# Designing an antibody Fv against a Verrucomicrobiota protein

The target is a nucleotide-diphospho-sugar transferase domain-containing protein from Verrucomicrobiota.

Target sequence (residues named without a prefix): MRDYLTSHPTGRQLGLIMCLPLAESAMYVDADVLFYPGARELARLVASESSSASFLQDCQFAGDTRLIRAEREKQTPVNTGFLILRKPLDWSLGVARFLELEGAPSFFTNQTITHLVMHANGANALTREKFILELDDQCDYGDRHANADVAIRHYVNPVRHKFWTSLFP

Starting Fv (heavy chain H: and light chain L:, each numbered sequentially): VH: EVKLEESGGGLVQPGGSMKLSCVASGITFNYYAFSWVRQSPEKGLEWVAEIKNKLSRSATHYAASVKGRFTISRDDSKSSVYLQMNNLRPEDTGIYYCTTGSSKYVPLAYWGQGTSLTVSS VL: DIVLTQSPASLAVSLGQRATISCRASESLEYNGIAFLNWFQQRPGQPPKLLIYAADIRESGVPARFSGSGSGTDFSLNIHPMEEDDTAMYFCQQNLKYPYTFGGGTKLEIK

Structure prediction before any mutation:
């Protein structure tokens, strides 16, 4: 696991999240996330939530199924493109599942470890109305979700082309 | 165990219509996207259509060869996916499979047994 | 549309030996370190069964004798050692871009 956390491209991302100093809350944000005017409420969300963490919801489970033991574990899928970390998390479930992994870690492994750990620590899902990860406008000309009520949108592969066009509505 | 059961295939004349059904079990249906994939000796395996899950607002995508003629839909209360096929052509002949993903990056992980469609005069 | 070209179209391999099937894509299937290339096995009268996803990750329940490799536009499926149950058609498939597309297939038999 140490080599994964220090050498693998997405393993280094996980290692950073696991090792964050927690004297204060932290946000983890991918480079393909845009902030919108609805993001004014973020400081309040960081300060006022009683949960250890909050996470961006994915539209569907997007992980390493080798780490999953039941269908129910795929529910409320976590996307690592946006995380609010308020308190230290107990990573023991994620470490245990990683050590049971047959074969090499994949690009998906870090998100699935984070997903399992977020749920094991009682993390809150961020509302899909303000924290957007949607693919429903993939083939549309415009960005269906670019408006003032939105806090953020994560522009994953199928909609990555909209990142640039959404900077200049 | 994930199970997908197709039905509704058969013989139809060119220009006719047919509706295929797929019932899914062993998954939390609302979280899954579904596709139809067809297979014929002439064209091999050909992806036909996809419907995203409810969280992705059930967005649809179509192969160019069927766009405007075929409509994919879902009824989450019945754990069912449908393919309405209109203005059928002989080249639509084949075995139609219902498919779903194990994750959004692996969209064709699970397959049904297929239902046969023949478009012939 | 991304075209996938498989070779050979047919392959006969002795029991216990290595079978290698190639798939070439008309454009790169990689994005953010993920290769969007999958391998399927289809036995006569059965639907396709997923073997390998993301070029090199075995699907749950698939024997270790199946392995995938490759990157960019060039990919391979390896079966070693070859067993009688491995007689089937094999297809590569991409899901980087709509429409999802399949290779033409490779028929694998015992020599």
């Amino acid at each position: 696991m140490r080599d994964y956390l220090t050498s693998h491209p997405t393993g280094r991302q996980l290692g950073l999240i696991m090792c964050l100093p927690l004297a204060e809350s932290a946000m983890y944000v991918d480079a393909d996330v845009l902030f919108y005017p609805g993001a004014r409420e973020l400081a309040r969300l960081v300060a006022s939530e009683s949960s250890s963490a909050s996470f961006l919801q994915d539209c569907q489970f997007a992980g390493d199924t080798r780490l999953i033991r039941a269908e129910r574990e795929k529910q409320t899928p976590v996307n690592t493109g946006f995380l609010i970390l308020r308190k230290p998390l107990d990573w023991s479930l994620g470490v245990a599942r990683f050590l049971e992994l047959e074969g090499a870690p994949s690009f998906f492994t870090n998100q699935t470890i984070t997903h399992l750990v977020m749920h094991a620590n009682g993390a809150n899902a961020l509302t899909r109305e303000k924290f957007i990860l949607e693919l429903d406008d993939q083939c549309d000309y415009g960005d269906r979700h670019a408006n003032a009520d939105v806090a953020i949108r994560h522009y994953v592969n199928p909609v990555r082309h909209k990142f640039w066009t959404s900077l200049f509505p | 165990e994930v199970k997908l059961e197709e039905s509704g295939g058969g013989l139809v004349q060119p220009g006719g219509s047919m509706k295929l059904s797929c019932v899914a079990s062993g998954i939390t249906f609302n979280y899954y996207a579904f596709s139809w994939v067809r297979q014929s000796p002439e064209k091999g395996l050909e992806w036909v259509a996809e419907i995203k899950n409810k969280l992705s607002r059930s967005a649809t995508h179509y192969a160019a060869s069927v766009k405007g003629r075929f409509t994919i839909s879902r009824d989450d209360s019945k754990s069912s996916v449908y393919l309405q096929m209109n203005n059928l052509r002989p080249e639509d002949t084949g075995i139609y499979y219902c498919t779903t993903g194990s994750s959004k990056y692996v969209p064709l992980a699970y397959w049904g047994q297929g239902t046969s469609l023949t478009v012939s005069s | 549309d991304i075209v996938l070209t498989q070779s050979p179209a047919s392959l006969a391999v002795s029991l216990g030996q290595r079978a290698t099937i190639s798939c070439r894509a008309s454009e790169s299937l990689e994005y953010n370190g993920i290769a969007f290339l999958n391998w399927f096995q289809q036995r006569p009268g059965q639907p396709p069964k997923l073997l390998i996803y993301a070029a090199d990750i075995r699907e749950s329940g698939v024997p270790a004798r199946f392995s995938g490799s490759g990157s960019g536009t060039d990919f391979s499926l390896n079966i070693h050692p070859m067993e009688e149950d491995d007689t089937a058609m094999y297809f590569c498939q991409q899901n980087l871009k709509y429409p999802y597309t399949f290779g033409g297939g490779t028929k694998l038999e015992i020599k």

All structures and outcomes here are computer predictions, with nothing measured in a laboratory.

## CDR-L1 and the heavy-chain loops

Q: L:Tyr31 lies against Asn157 and hydrogen-bonds to Arg160, while L:Ile34 rests on Phe107 and Phe108. What do L:Y31D and L:I34Y do?

A: Predicted binding is stronger, and this variant becomes the working design. L:Asp31 hydrogen-bonds to Asn157, and L:Tyr34 keeps the phenylalanine contacts. An acid near Arg160 and a ring among aromatics both seem suitable, though their effects cannot be separated.

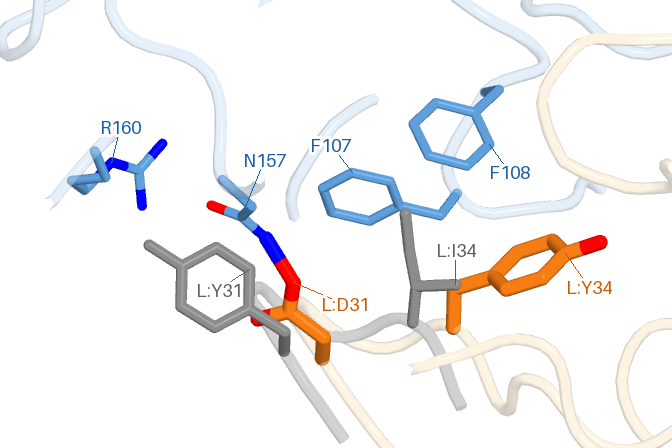
L:I34Y and L:Y31D are shown with old side chains in gray, new ones in orange, and target Phe107, Phe108, Asn157 and Arg160 in blue. Only one of the repeated predictions is pictured each time, with dashes for its possible hydrogen bonds; the discussion ignores those that don't recur across predictions.

Q: H:Leu55 contacts Cys59 and Arg128. H:Lys104 lies along Gln60 to Ala62 and forms a salt bridge with Asp58. What follows from H:L55W and H:K104N?

A: Predicted affinity falls sharply, so neither is kept. No reliable binding arrangement emerges. Tryptophan may be too bulky, or asparagine too short to cover the surface that lysine does.

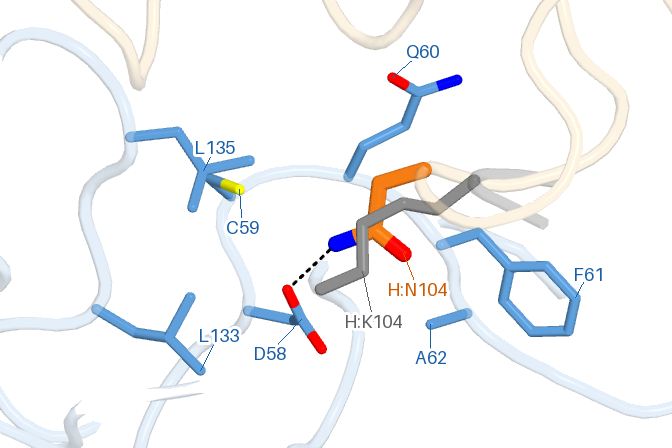
H:K104N appears beside Asp58, Gln60, Phe61 and Ala62.

Q: H:Ser56 grazes Cys59, Glu134 and Asp136, and L:Tyr34 sits on the phenylalanine pair. How do H:S56T and L:Y34D fare?

A: Predicted binding is much weaker, and the working design stands. The complex is too uncertain to show why, but threonine's branch could crowd the loop, or aspartate could suit the aromatic patch poorly.

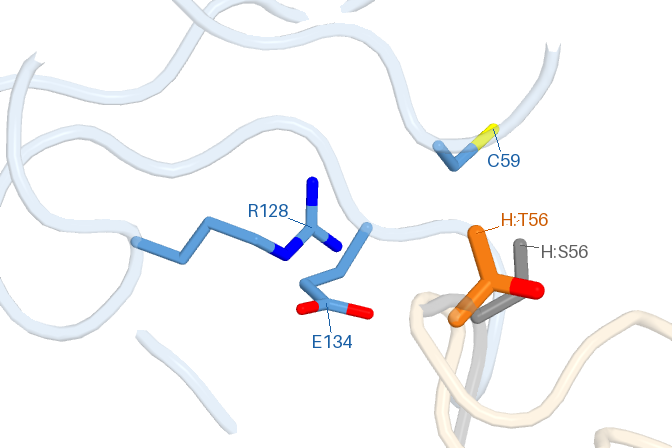
H:S56T is overlaid on the earlier pose near Cys59, Arg128 and Glu134.

Q: H:Leu55 touches Cys59 and Arg128, and the backbone of H:Ser102 hydrogen-bonds to Lys74. What happens with H:L55A and H:S102V?

A: Both are dropped after a large fall in predicted affinity. The Fv cannot be placed with confidence. Alanine would give up leucine's packing, and valine might distort the backbone facing Lys74.

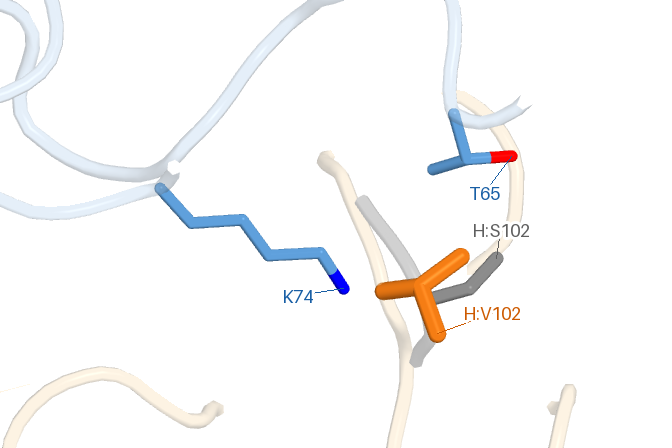
H:S102V is superimposed on the earlier pose with Thr65 and Lys74.

Q: H:Ser102 bonds to Lys74, L:Tyr34 meets Phe107 and Phe108, and L:Ile57 leans on Arg66. What comes of H:S102G, L:Y34T and L:I57V?

A: Predicted binding becomes far weaker, so the step is discarded. The new contacts are uncertain. Every mutation shrinks a side chain, so lost packing is plausible, and glycine may also loosen CDR-H3.

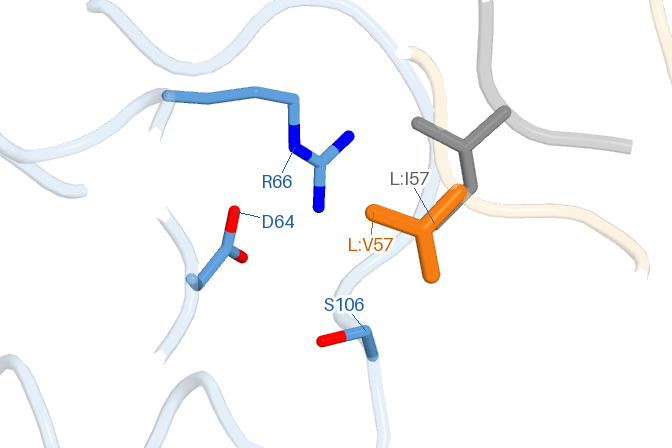
L:I57V is drawn with Asp64, Arg66 and Ser106.

## CDR-H1 and CDR-L1

Q: H:Tyr31 rests against Gln75, and L:Tyr34 against the phenylalanines. What is the effect of pairing H:Y31S with L:Y34D?

A: Predicted affinity is about unchanged, and the working design stays. H:Ser31 hydrogen-bonds to Gln75, and L:Asp34 still touches the phenylalanines. Elsewhere, H:Thr28 reaches Glu71 and H:Lys52 reaches Leu135, while L:Asn32 leaves Phe107. Tolerance of L:Y34D here points toward H:S56T in the earlier loss, unless H:Y31S is compensating.

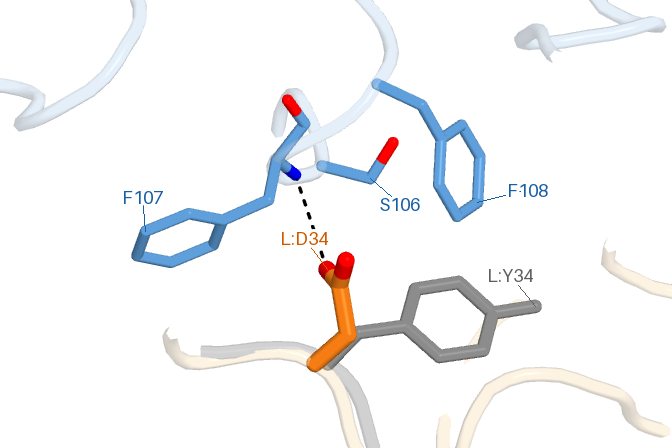
L:Y34D is shown beside Ser106, Phe107 and Phe108.

Q: With H:Tyr31 on Gln75 and L:Asn32 on Phe107, what do H:Y31L and L:N32D bring?

A: Predicted affinity rises, and both are carried forward. L:Asp32 keeps Phe107 and adds a salt bridge with Arg160, while H:Leu31 lies against Lys74 and Gln75. H:Ile27 and H:Thr28 engage Glu71, and H:Asn53 meets Gln60. Aspartate supplies a complementary charge with little change in shape, a likely benefit, although leucine may contribute too.

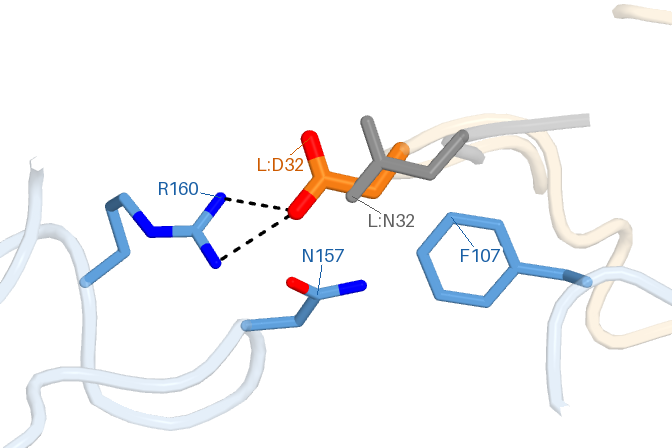
L:N32D appears with Phe107, Asn157 and Arg160.

## Around Asp58 to Gly63 and Glu71

Q: H:Lys104 pairs with Asp58, touches Gln60 and Ala62, and bonds backbone to backbone with Phe61. L:Phe36 has no consistent target contact. How does the design respond to H:K104Y and L:F36R?

A: Predicted binding is stronger, so both join the working design. H:Tyr104 loses the salt bridge but keeps the other contacts. New hydrogen bonds link H:Ser56 to the Cys59 backbone and H:Ser103 to the Gly63 backbone. Fit along this loop seems to matter more than the charge pair, though L:Arg36, still out of contact, could act indirectly.

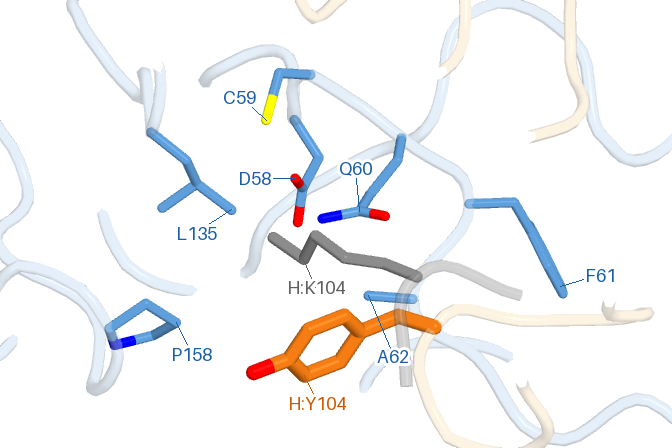
H:K104Y is drawn among Asp58, Gln60, Phe61 and Ala62.

Q: H:Ile27 contacts Glu71, H:Lys54 has no stable target partner, and H:Ser56 bonds to Cys59 through backbone and side chain. What results from H:I27L, H:K54E and H:S56G?

A: All are adopted, since predicted affinity rises. H:Leu27 only brushes Glu71, H:Glu54 stays clear of the target, and H:Gly56 keeps the backbone bond. H:Lys52 gains a hydrogen bond to Gln60 as H:Asn53 loses its own to Cys59. Packing shifts from Arg128 to Gln60 for H:Leu55, and from Lys74 to Glu71 for H:Leu31. Glycine may let CDR-H2 settle better, but the contacts single out no cause.

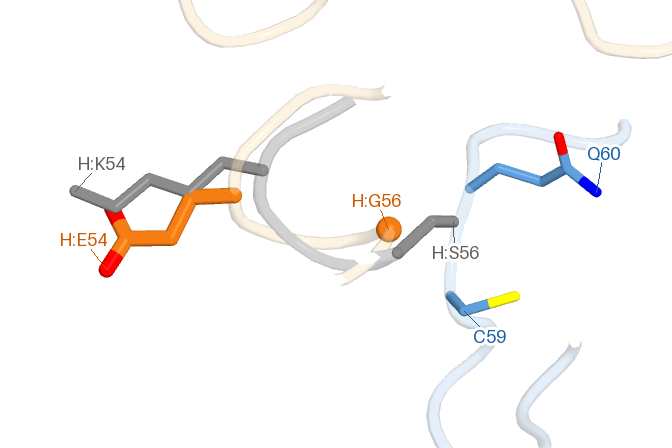
H:S56G and H:K54E are shown with Cys59 and Gln60.

Q: H:Leu27 skims Glu71, while H:Leu31 sits against Glu71 and Gln75. What about H:L27M with H:L31R?

A: Predicted binding is much weaker, and the leucines stay. No trustworthy pose explains this. Since tyrosine, serine and leucine are all accommodated at H:31, arginine's length or its charge near Lys74 may be unwelcome. Methionine could also be responsible.

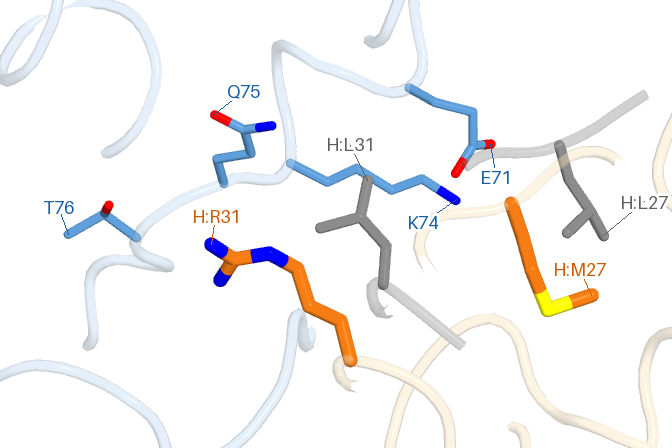
H:L31R and H:L27M appear near Glu71, Lys74 and Gln75.

Q: H:Ser103 touches Phe61 and bonds to Gly63, and H:Tyr105 contacts Ala62, Gly63 and Phe108. Framework residue L:Tyr53 just reaches Asp64 to Arg66. What do H:S103G, H:Y105N and L:Y53R do?

A: Predicted affinity falls steeply, leaving the working design unchanged. The modelled complex is unreliable. Removing a bonding hydroxyl and a ring that spans separate target segments probably undermines CDR-H3, and the new arginine might repel Arg66.

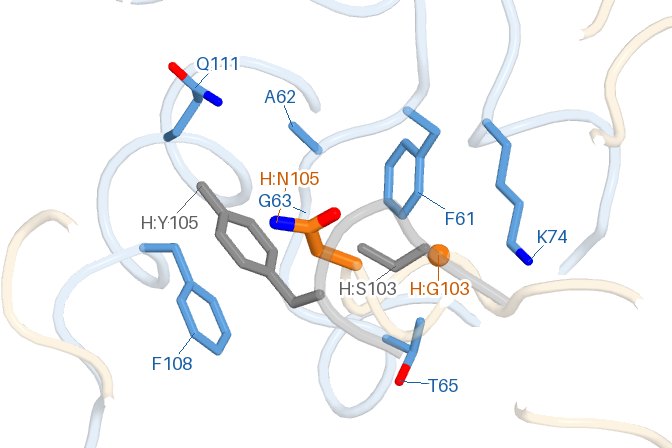
H:Y105N and H:S103G are overlaid on the earlier pose with Phe61, Ala62, Gly63 and Phe108.

## Around Gln138 and Phe107

Q: H:Lys52 hydrogen-bonds to Gln60, L:Gly33 grazes Phe107, and L:Tyr98 rests on Gln138. How do H:K52T, L:G33D and L:Y98R turn out?

A: With predicted binding far weaker, none is retained. H:Thr52 loses target contact, L:Arg98 scarcely reaches Gln138, and L:Asp33 remains marginal to Phe107. H:Leu55 slips from Gln60 back to Arg128, and H:Leu31 leaves Glu71. The loosened hold on Gln60 and Gln138 is a likely cause.

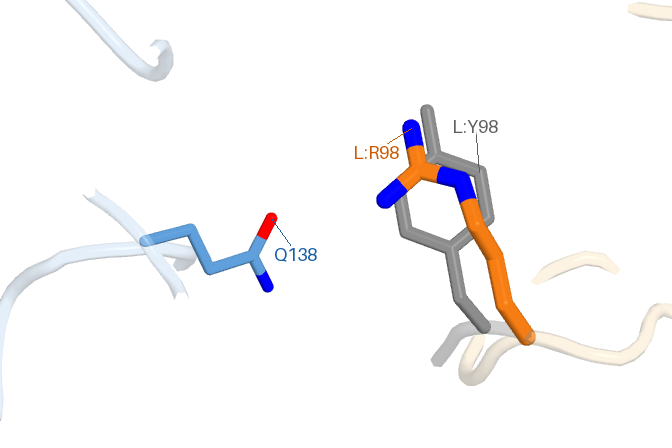
L:Y98R is shown with Gln138.

Q: L:Asp32 touches Phe107 and pairs with Arg160, while L:Gly33 lies at the edge of Phe107. What follows from L:D32W and L:G33V?

A: Predicted affinity falls a long way, and the step is set aside. Both new side chains contact Phe107, and L:Trp32 reaches Thr10, but the salt bridge disappears. H:Lys52 also loses Gln60, and L:Ile57 loses Arg66. Extra hydrophobic contact apparently cannot replace these interactions, and valine may strain the loop.

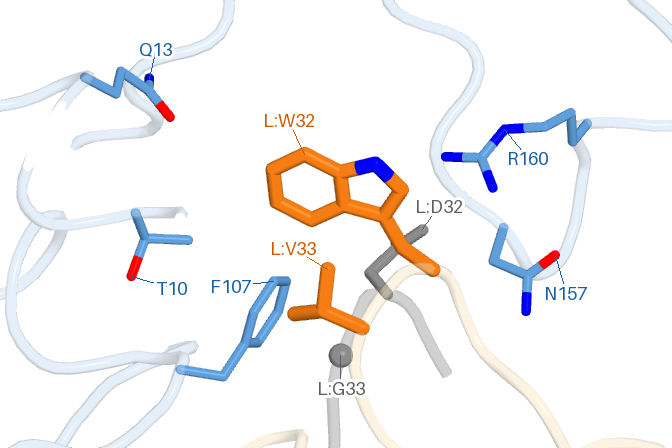
L:D32W and L:G33V are drawn with Thr10, Phe107 and Arg160.

## CDR-H2 and CDR-H3

Q: H:Leu27 brushes Glu71, H:Leu55 nestles against Cys59, Gln60 and Pro77, and H:Tyr104 covers Gln60 and Ala62. What happens with H:L27F, H:L55V and H:Y104W?

A: Predicted binding is far weaker, so the working design holds. Without a dependable structure, the reasons are tentative: valine may lack leucine's reach, or either larger aromatic side chain may not fit.

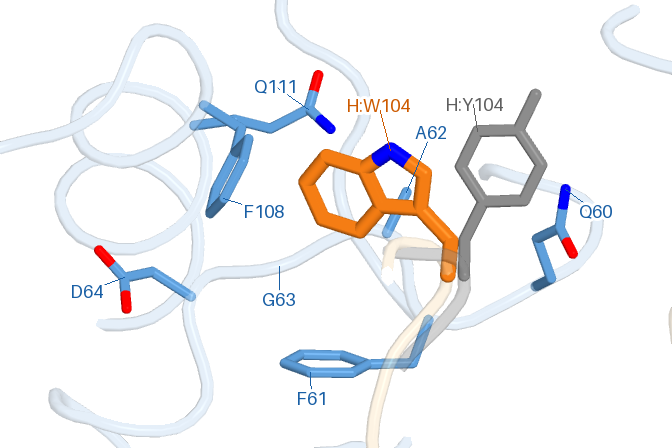
H:Y104W is laid over the earlier pose beside Gln60, Phe61 and Ala62.

Q: H:Asn53 makes only glancing contact with Cys59, and H:Tyr105 spans Ala62, Gly63 and Phe108. What is the effect of H:N53V and H:Y105K?

A: Predicted affinity falls greatly, and both are rejected. The pose is again uncertain. Lysine probably cannot reproduce tyrosine's flat packing surface, consistent with the step containing H:Y105N, though valine could also disturb CDR-H2.

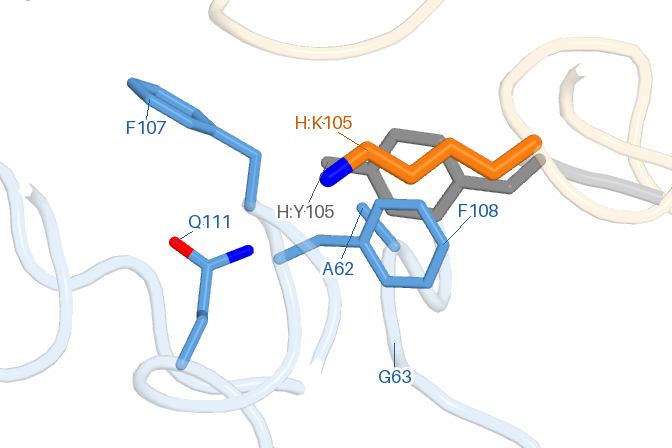
H:Y105K is superimposed on the earlier pose with Ala62, Gly63 and Phe108.

## The whole interface

The best design carries H:I27L, H:Y31L, H:K54E, H:S56G, H:K104Y, L:Y31D, L:N32D, L:I34Y and L:F36R. Its modelled interface is confident, and its predicted binding is much stronger than the starting design's.

Best design: VH: EVKLEESGGGLVQPGGSMKLSCVASGLTFNLYAFSWVRQSPEKGLEWVAEIKNELGRSATHYAASVKGRFTISRDDSKSSVYLQMNNLRPEDTGIYYCTTGSSYYVPLAYWGQGTSLTVSS VL: DIVLTQSPASLAVSLGQRATISCRASESLEDDGYARLNWFQQRPGQPPKLLIYAADIRESGVPARFSGSGSGTDFSLNIHPMEEDDTAMYFCQQNLKYPYTFGGGTKLEIK

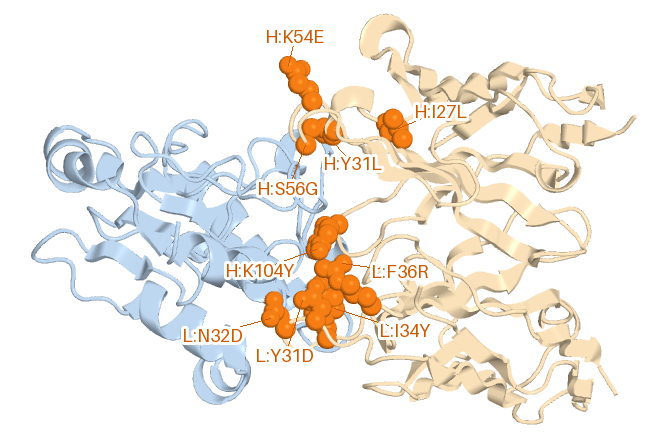
The final complex shows the target in pale blue and the binder in pale orange, with side chains that differ from the start as orange spheres.

The predictions favor a close fit along Cys59 to Gly63: tyrosines at H:104 and H:105, leucine at H:55, a small unbranched residue at H:56, and hydrogen bonds from H:Lys52 and H:Ser103. Around this center, H:Tyr32 bonds to Glu71 and Lys74, H:Ser102 bonds to Lys74, H:Leu31 covers Glu71 and Gln75, and H:Arg57 pairs with Glu134.

On the light chain, they favor aspartates at L:31 and L:32, facing Asn157 and Arg160, and tyrosine at L:98 against Gln138. L:Tyr34 suits Phe107 and Phe108, although its ring appears dispensable, as does the salt bridge to Asp58.

Because mutations come in groups, the warnings are inferences. The predictions argue against resizing H:Leu55, putting asparagine or tryptophan at H:104, replacing H:Ser102 or H:Tyr105, and trading the Arg160 salt bridge for hydrophobic bulk.